The target is the antitoxin HicB from Actinomycetes: MKTYTAIASPDEGRWWFIRIPGLGNNPDEGLPTQARRLTDVEPMARDLIAVYLDVPEDSFNVEVKIELPTSVSAHLQHADELRRRAAQAQTEAAAEYRAAARELKANGLTVRDIGKVLDVSHQRAQQLVHSA

The starting design is a 70-residue minibinder: MSEKKESFRHVLLKLKKRNSLIYKGLKEAYEDGTLNSLEDTFAKRMAKFFYEKYGVTYEEFIEVVKEVLK

Predicted starting complex, target first:
């Protein structure tokens, strides 16, 4: 059973623009249509394909892909990069706190004093000194 | 000649019978009085699609849509 891709992108006037690559007078541009809601993209594409090919609407599959404007995609990619950097920085900071706690322990400080020095709870200081 | 219009009419009646999104979009444009509007992008896009598929002119497209949706 053949699968067609319906590529949906936001358009002006609160429309979703839909194009179906491989169909239409210019297959690279695809067969165009539109829908008001993202949930209408699949059934609209299905109806159009069935009419265009003169086949039953249940004789093929439709896969919907969302194509965002480049500027929107860039913002999302940058946010994901920042999130990844923040997570790595948090991991590195935790490692530095563990190293500090173990060095203080090696110098003879109690776990309670280590917690005060590092401004963390007694329980957290215990974890830092004993974690592997 | 009218063979092109009849092919389009047949397809549009099928779309109406199953309450398709194509039919609903054209029905909305007809009821809103915007079917003939140059600014209704859905109706214009469908007119272009059916011209390319069946060879119906814009005037023929509007005529048949009004007949089926009446």

The site pairs a helical surface of the target, carrying Pro43, Met44, Leu48, Val51 and Tyr52, with strands that contribute Trp15, Phe17 and Leu31 through Gln34. It is largely nonpolar, with acidic groups at target Asp47 and Glu57. The binder's first two helices meet mainly the helical surface, and its third reaches across to the strands. Every structure and every effect on binding here is a computational prediction, not an experimental measurement.

The first design makes the edit T41R in the binder's third helix, and ranks about level with the start. Thr41 only grazes target Gln34, whereas arginine forms a salt bridge with target Asp11, bonds to the Glu12 backbone and lies against Trp15. Binder Phe42 meanwhile loses its packing with target Trp15 and Gln34, so gains and losses may cancel. Threonine stays.

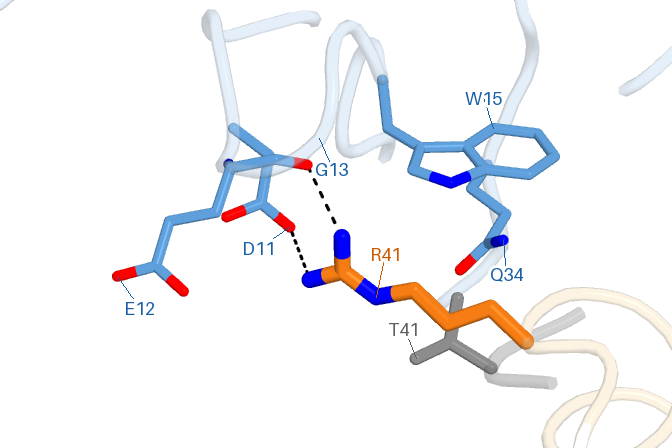
T41R near target Asp11, Glu12, Trp15 and Gln34, with the old side chain gray, the new orange and target residues blue. Only one of the repeated predictions is pictured each time, with dashes for its possible hydrogen bonds; the text follows the consensus of the predictions, so the two can differ.

One turn along that helix comes R45L, and the modelled interface improves. Arginine lay against target Phe17 and Thr33 and hydrogen-bonded to Gln34. Leucine instead covers target Pro32, Thr33 and Gln34, while the backbone of binder Phe42 picks up a bond to that glutamine. A compact nonpolar side chain seems to suit this strand, and the edit is carried forward.

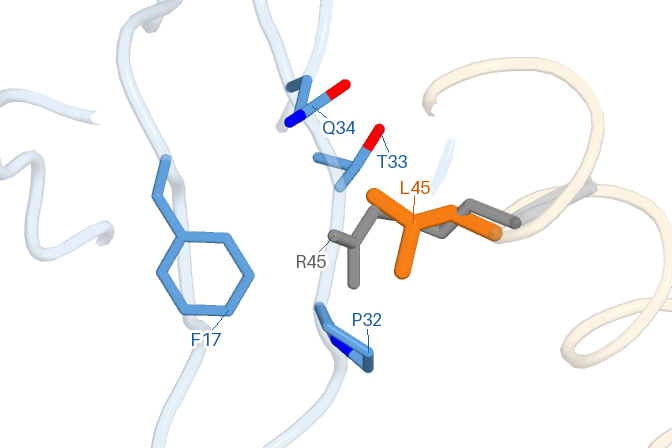
R45L beside target Phe17, Pro32, Thr33 and Gln34.

With F49V, also in the third helix, computed binding goes down sharply. The phenyl ring spans target Leu31, Leu48, Val51 and Tyr52, but valine reaches only Leu31 and Pro32. In this background, losing the bridge from strand to helix apparently outweighs new polar contacts elsewhere, including a salt bridge from binder Lys14 to target Asp54. Phenylalanine is retained.

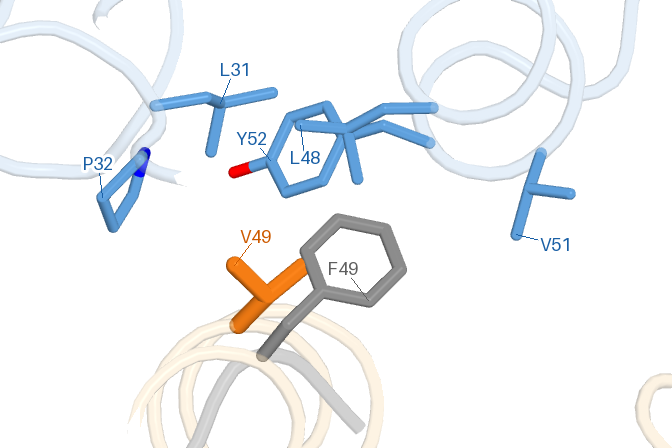
F49V among target Leu31, Pro32, Leu48, Val51 and Tyr52.

The design carrying L45S ranks far lower than the best design so far. Serine hydrogen-bonds to target Gln34 but gives up leucine's packing along the strand, and binder Thr41 and Phe42 lose their own bonds to that glutamine. A small polar group is probably a poor substitute for nonpolar coverage, and leucine stays.

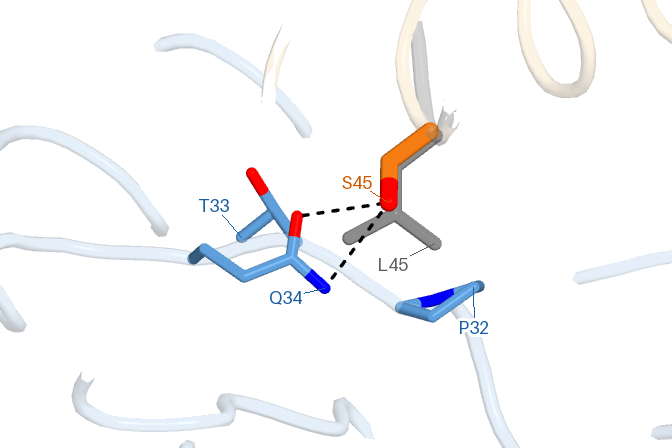
L45S against target Pro32, Thr33 and Gln34.

In the second helix, I22L leaves computed binding essentially unchanged and is not kept. Isoleucine touches target Asp47 and Leu48; leucine loses Leu48 but bonds to Asp47 through its backbone. For two similarly hydrophobic isomers, that looks like an even trade.

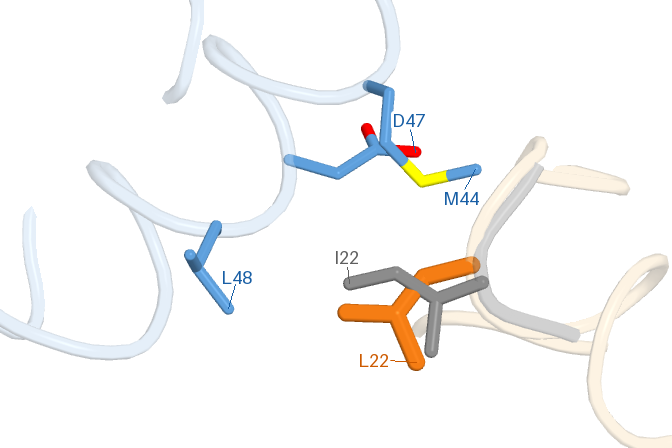
I22L near target Met44, Asp47 and Leu48.

Pairing R18M in the first helix with F49R is expected to hurt badly. Binder Arg18 made salt bridges with target Asp47 and Glu57, which methionine cannot, and the other edit puts a charge where Phe49 met a hydrophobic patch. The binder can no longer be placed reliably, and neither edit can be blamed alone. Both are dropped.

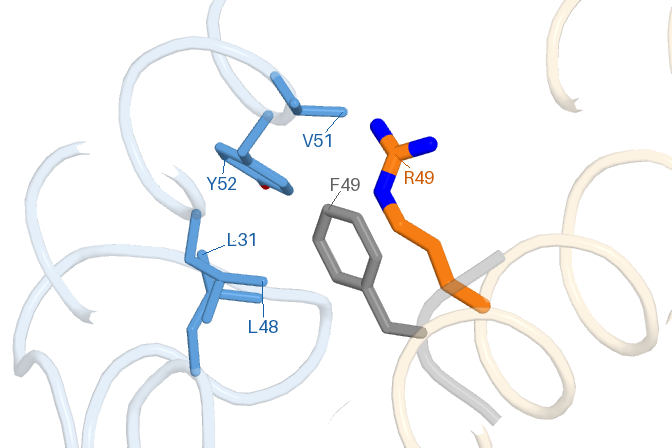
F49R laid onto the earlier design's pose, with target Leu31, Leu48, Val51 and Tyr52.

With I22R, the design ranks far lower and is set aside. No dependable binding arrangement emerges, so there are no new contacts to read. Although target Asp47 offers an opposite charge nearby, a long charged side chain may fit poorly where isoleucine rested against target Leu48.

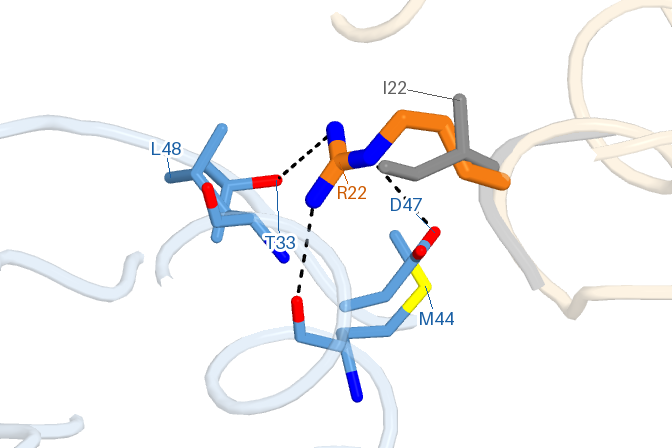
I22R with target Thr33, Met44, Asp47 and Leu48.

Back in the third helix, M46N makes the modelled interface deteriorate. Methionine reached target Leu48, while asparagine finds no lasting partner, and binder Arg18 also stops packing against target Glu57. The shorter, polar side chain probably lacks the reach and character for this surface, so methionine remains.

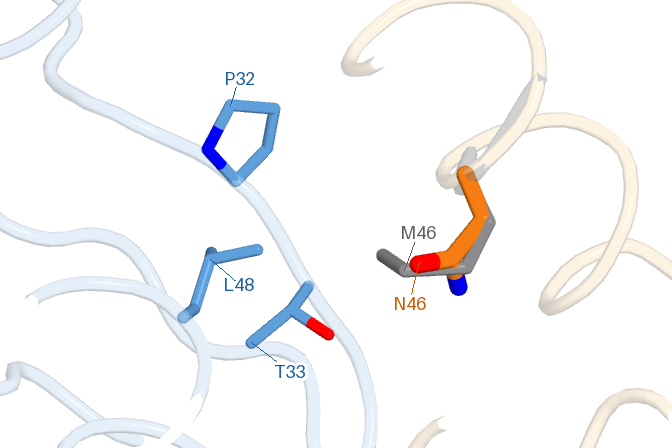
M46N near target Pro32, Thr33 and Leu48.

The edit F49Y sends computed binding far down and is discarded. Tyrosine adds only a hydroxyl to the ring that sat among target Leu31, Leu48, Val51 and Tyr52. That group may be hard to accommodate there, but the binder's placement is too uncertain to confirm it.

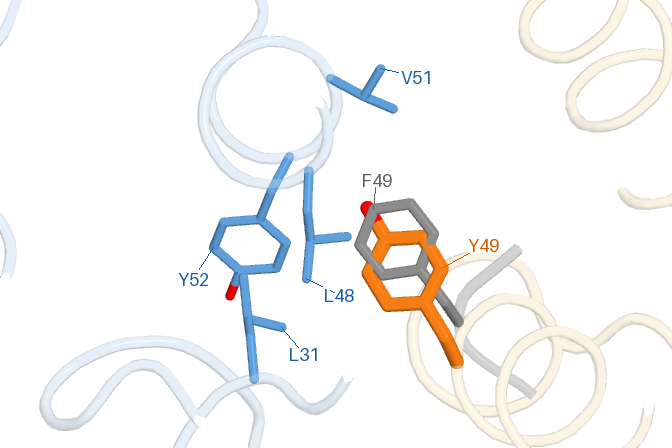
F49Y with target Leu31, Leu48, Val51 and Tyr52.

At the start of the second helix comes L21P, and this design ranks higher. Proline keeps leucine's contacts with target Pro43 and Met44 and exchanges Asp40 for Asp47. Binder Ser20 and the Ile22 backbone gain hydrogen bonds to that same aspartate. Proline often suits a helix's first turn, and its rigidity may hold these neighbours in position. This becomes the best design so far.

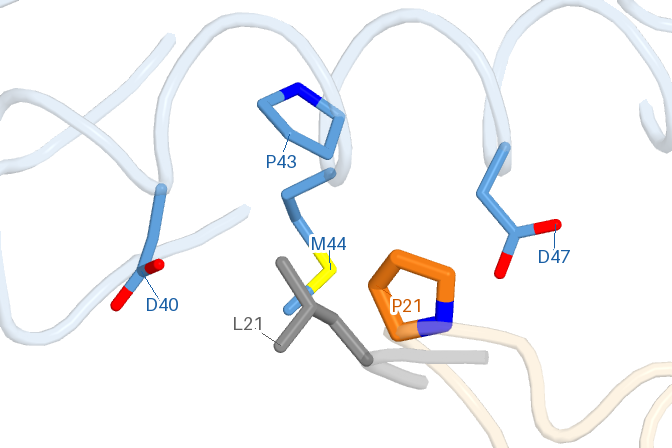
L21P beside target Asp40, Pro43, Met44 and Asp47.

On that background, T41Y is expected to hurt. Threonine's hydrogen bond to target Gln34 gives way to ring packing, and binder Phe42 loses both its backbone bond and its packing there. Tyrosine may displace its neighbour without the compensating salt bridge that arginine found. It is not adopted.

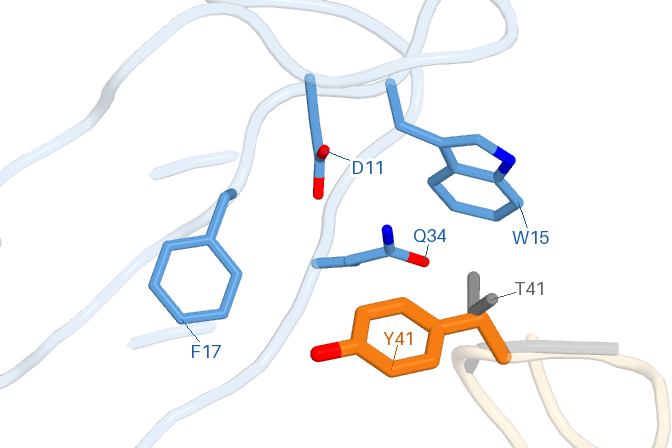
T41Y near target Asp11, Trp15, Phe17 and Gln34.

With L45N, the modelled interface deteriorates severely. Asparagine bonds to and touches target Gln34 but leaves Pro32 and Thr33 uncovered, while binder Thr41 and Phe42 each lose a contact with the glutamine. Since asparagine is roughly leucine's size, nonpolar character probably matters here. Leucine is kept.

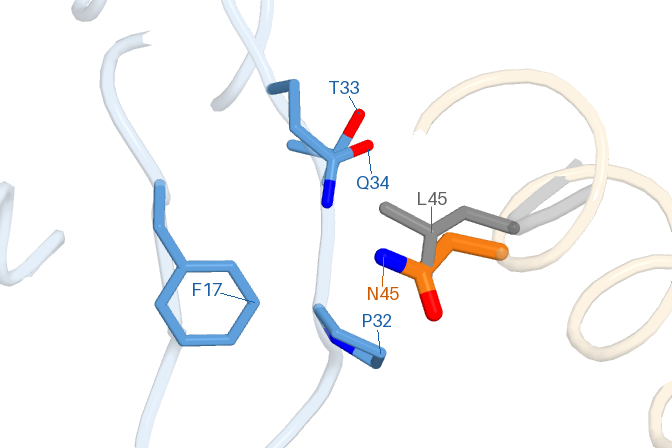
L45N beside target Phe17, Pro32, Thr33 and Gln34.

F49V returns, now alongside binder Pro21, and ranks about the same as the best design so far. Valine again gives up the ring's contacts, touching only target Pro32. This time binder Leu45 gains target Phe17, binder Phe50 gains target Val51, and binder Glu52 bonds to the backbone of target Asn25. These may compensate, suggesting that an edit's cost depends on its surroundings. Phenylalanine stays.

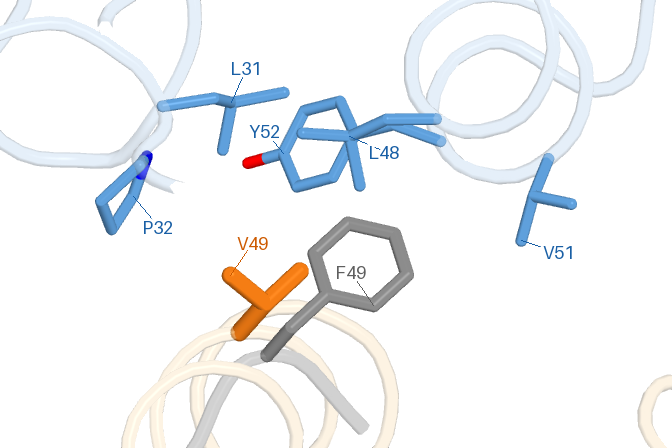
F49V with target Leu31, Pro32, Leu48, Val51 and Tyr52.

Near the end of the third helix, E52D makes no appreciable difference to computed binding. Glutamate only brushes target Asn25, while the shorter aspartate packs against it and forms a hydrogen bond. Such a peripheral bond may gain little over contact with water, and the edit is left behind.

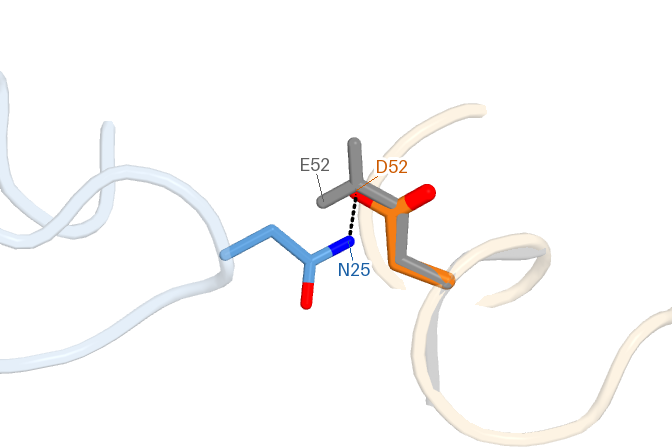
E52D beside target Asn25.

The design with F42S ranks far lower and is dropped. Binder Phe42 lay against target Trp15, Gln34 and Met44, and with serine the model settles on no trustworthy arrangement. The ring plausibly acts as an anchor between the target's strands and helix, a gap serine is too small to fill.

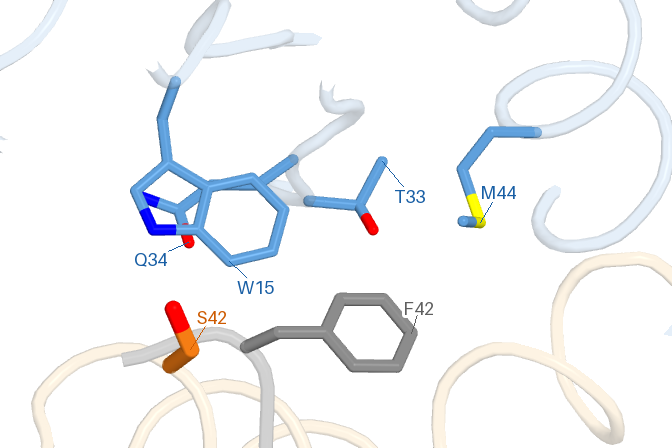
F42S laid onto the earlier design's pose, with target Trp15, Thr33, Gln34 and Met44.

When F42Y and K53R are made together in the third helix, computed binding falls steeply. Tyrosine retains target Trp15 and Gln34 but loses Met44. Arginine preserves lysine's contacts with target Tyr52 and adds a bond to the Val51 backbone. The lost methionine contact makes tyrosine a suspect, but the edits are not tested separately, and neither is kept.

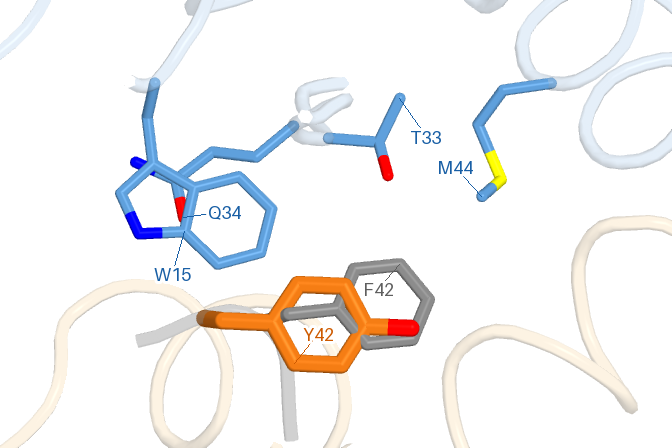
F42Y among target Trp15, Thr33, Gln34 and Met44.

Another design combines S20T, in the loop before the second helix, with A29S within that helix, and the modelled interface improves. Threonine keeps serine's hydrogen bond to target Asp47 and adds packing, while binder position 29 has no stable target contact either way. Binder Glu52 gains contact with target Asn25, though binder Arg18 loses its salt bridge to target Asp47 and binder Met46 leaves target Leu48. Threonine's extra methyl may contribute, but the credit belongs to the pair, and both are carried forward.

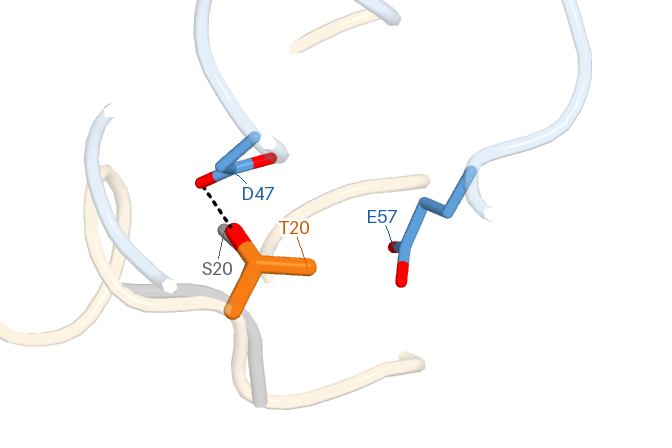
S20T near target Asp47 and Glu57.

With T41S, the ranking holds steady. Serine reproduces threonine's hydrogen bonds to target Trp15 and Gln34, although binder Phe42 loses its packing against that glutamine. The hydroxyl appears to do most of the work, and threonine remains.

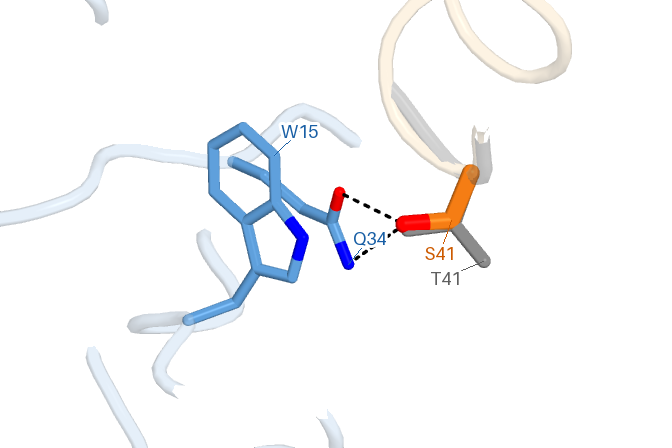
T41S beside target Trp15 and Gln34.

The best design overall carries S20T, L21P, A29S and R45L, ranks far higher than the start, and has a confidently predicted interface: MSEKKESFRHVLLKLKKRNTPIYKGLKESYEDGTLNSLEDTFAKLMAKFFYEKYGVTYEEFIEVVKEVLK

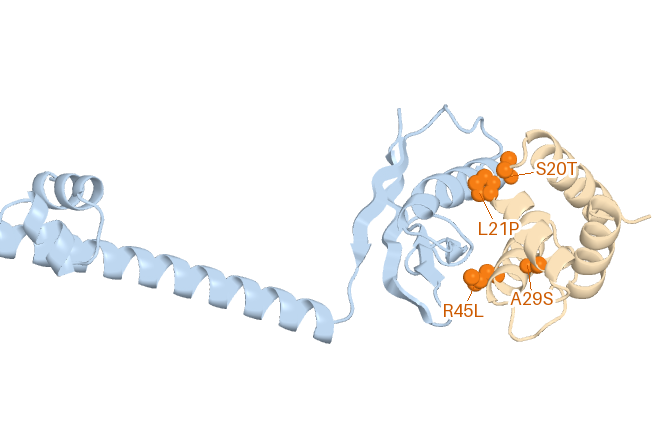
The final complex, with the target pale blue, the binder pale orange and side chains that differ from the start as orange spheres.

Against this target, the predictions favor a hydrophobic face on the binder's third helix. That means phenylalanine at 42 between target Trp15 and Met44, leucine at 45 along target Pro32 to Gln34, methionine at 46, and phenylalanine at 49 bridging target Leu31 and the helical surface. Around target Asp47 they favor a small hydroxyl side chain at binder position 20, proline at 21, and isoleucine or leucine at 22. Threonine or serine serves at 41. Binder Val11 and Leu15 cover target Val51, binder Arg18 pairs with target Glu57, and binder Lys53 meets target Tyr52, though none of these is tested alone.

The predictions disfavor polar replacements at binder positions 42, 45 and 46, arginine at 22, and tyrosine at 41 or 49. Shrinking position 49 to valine is risky, being tolerated in one background and very costly in another. Extra polar contacts at the rim bring little computed benefit, so preserving the nonpolar packing comes first.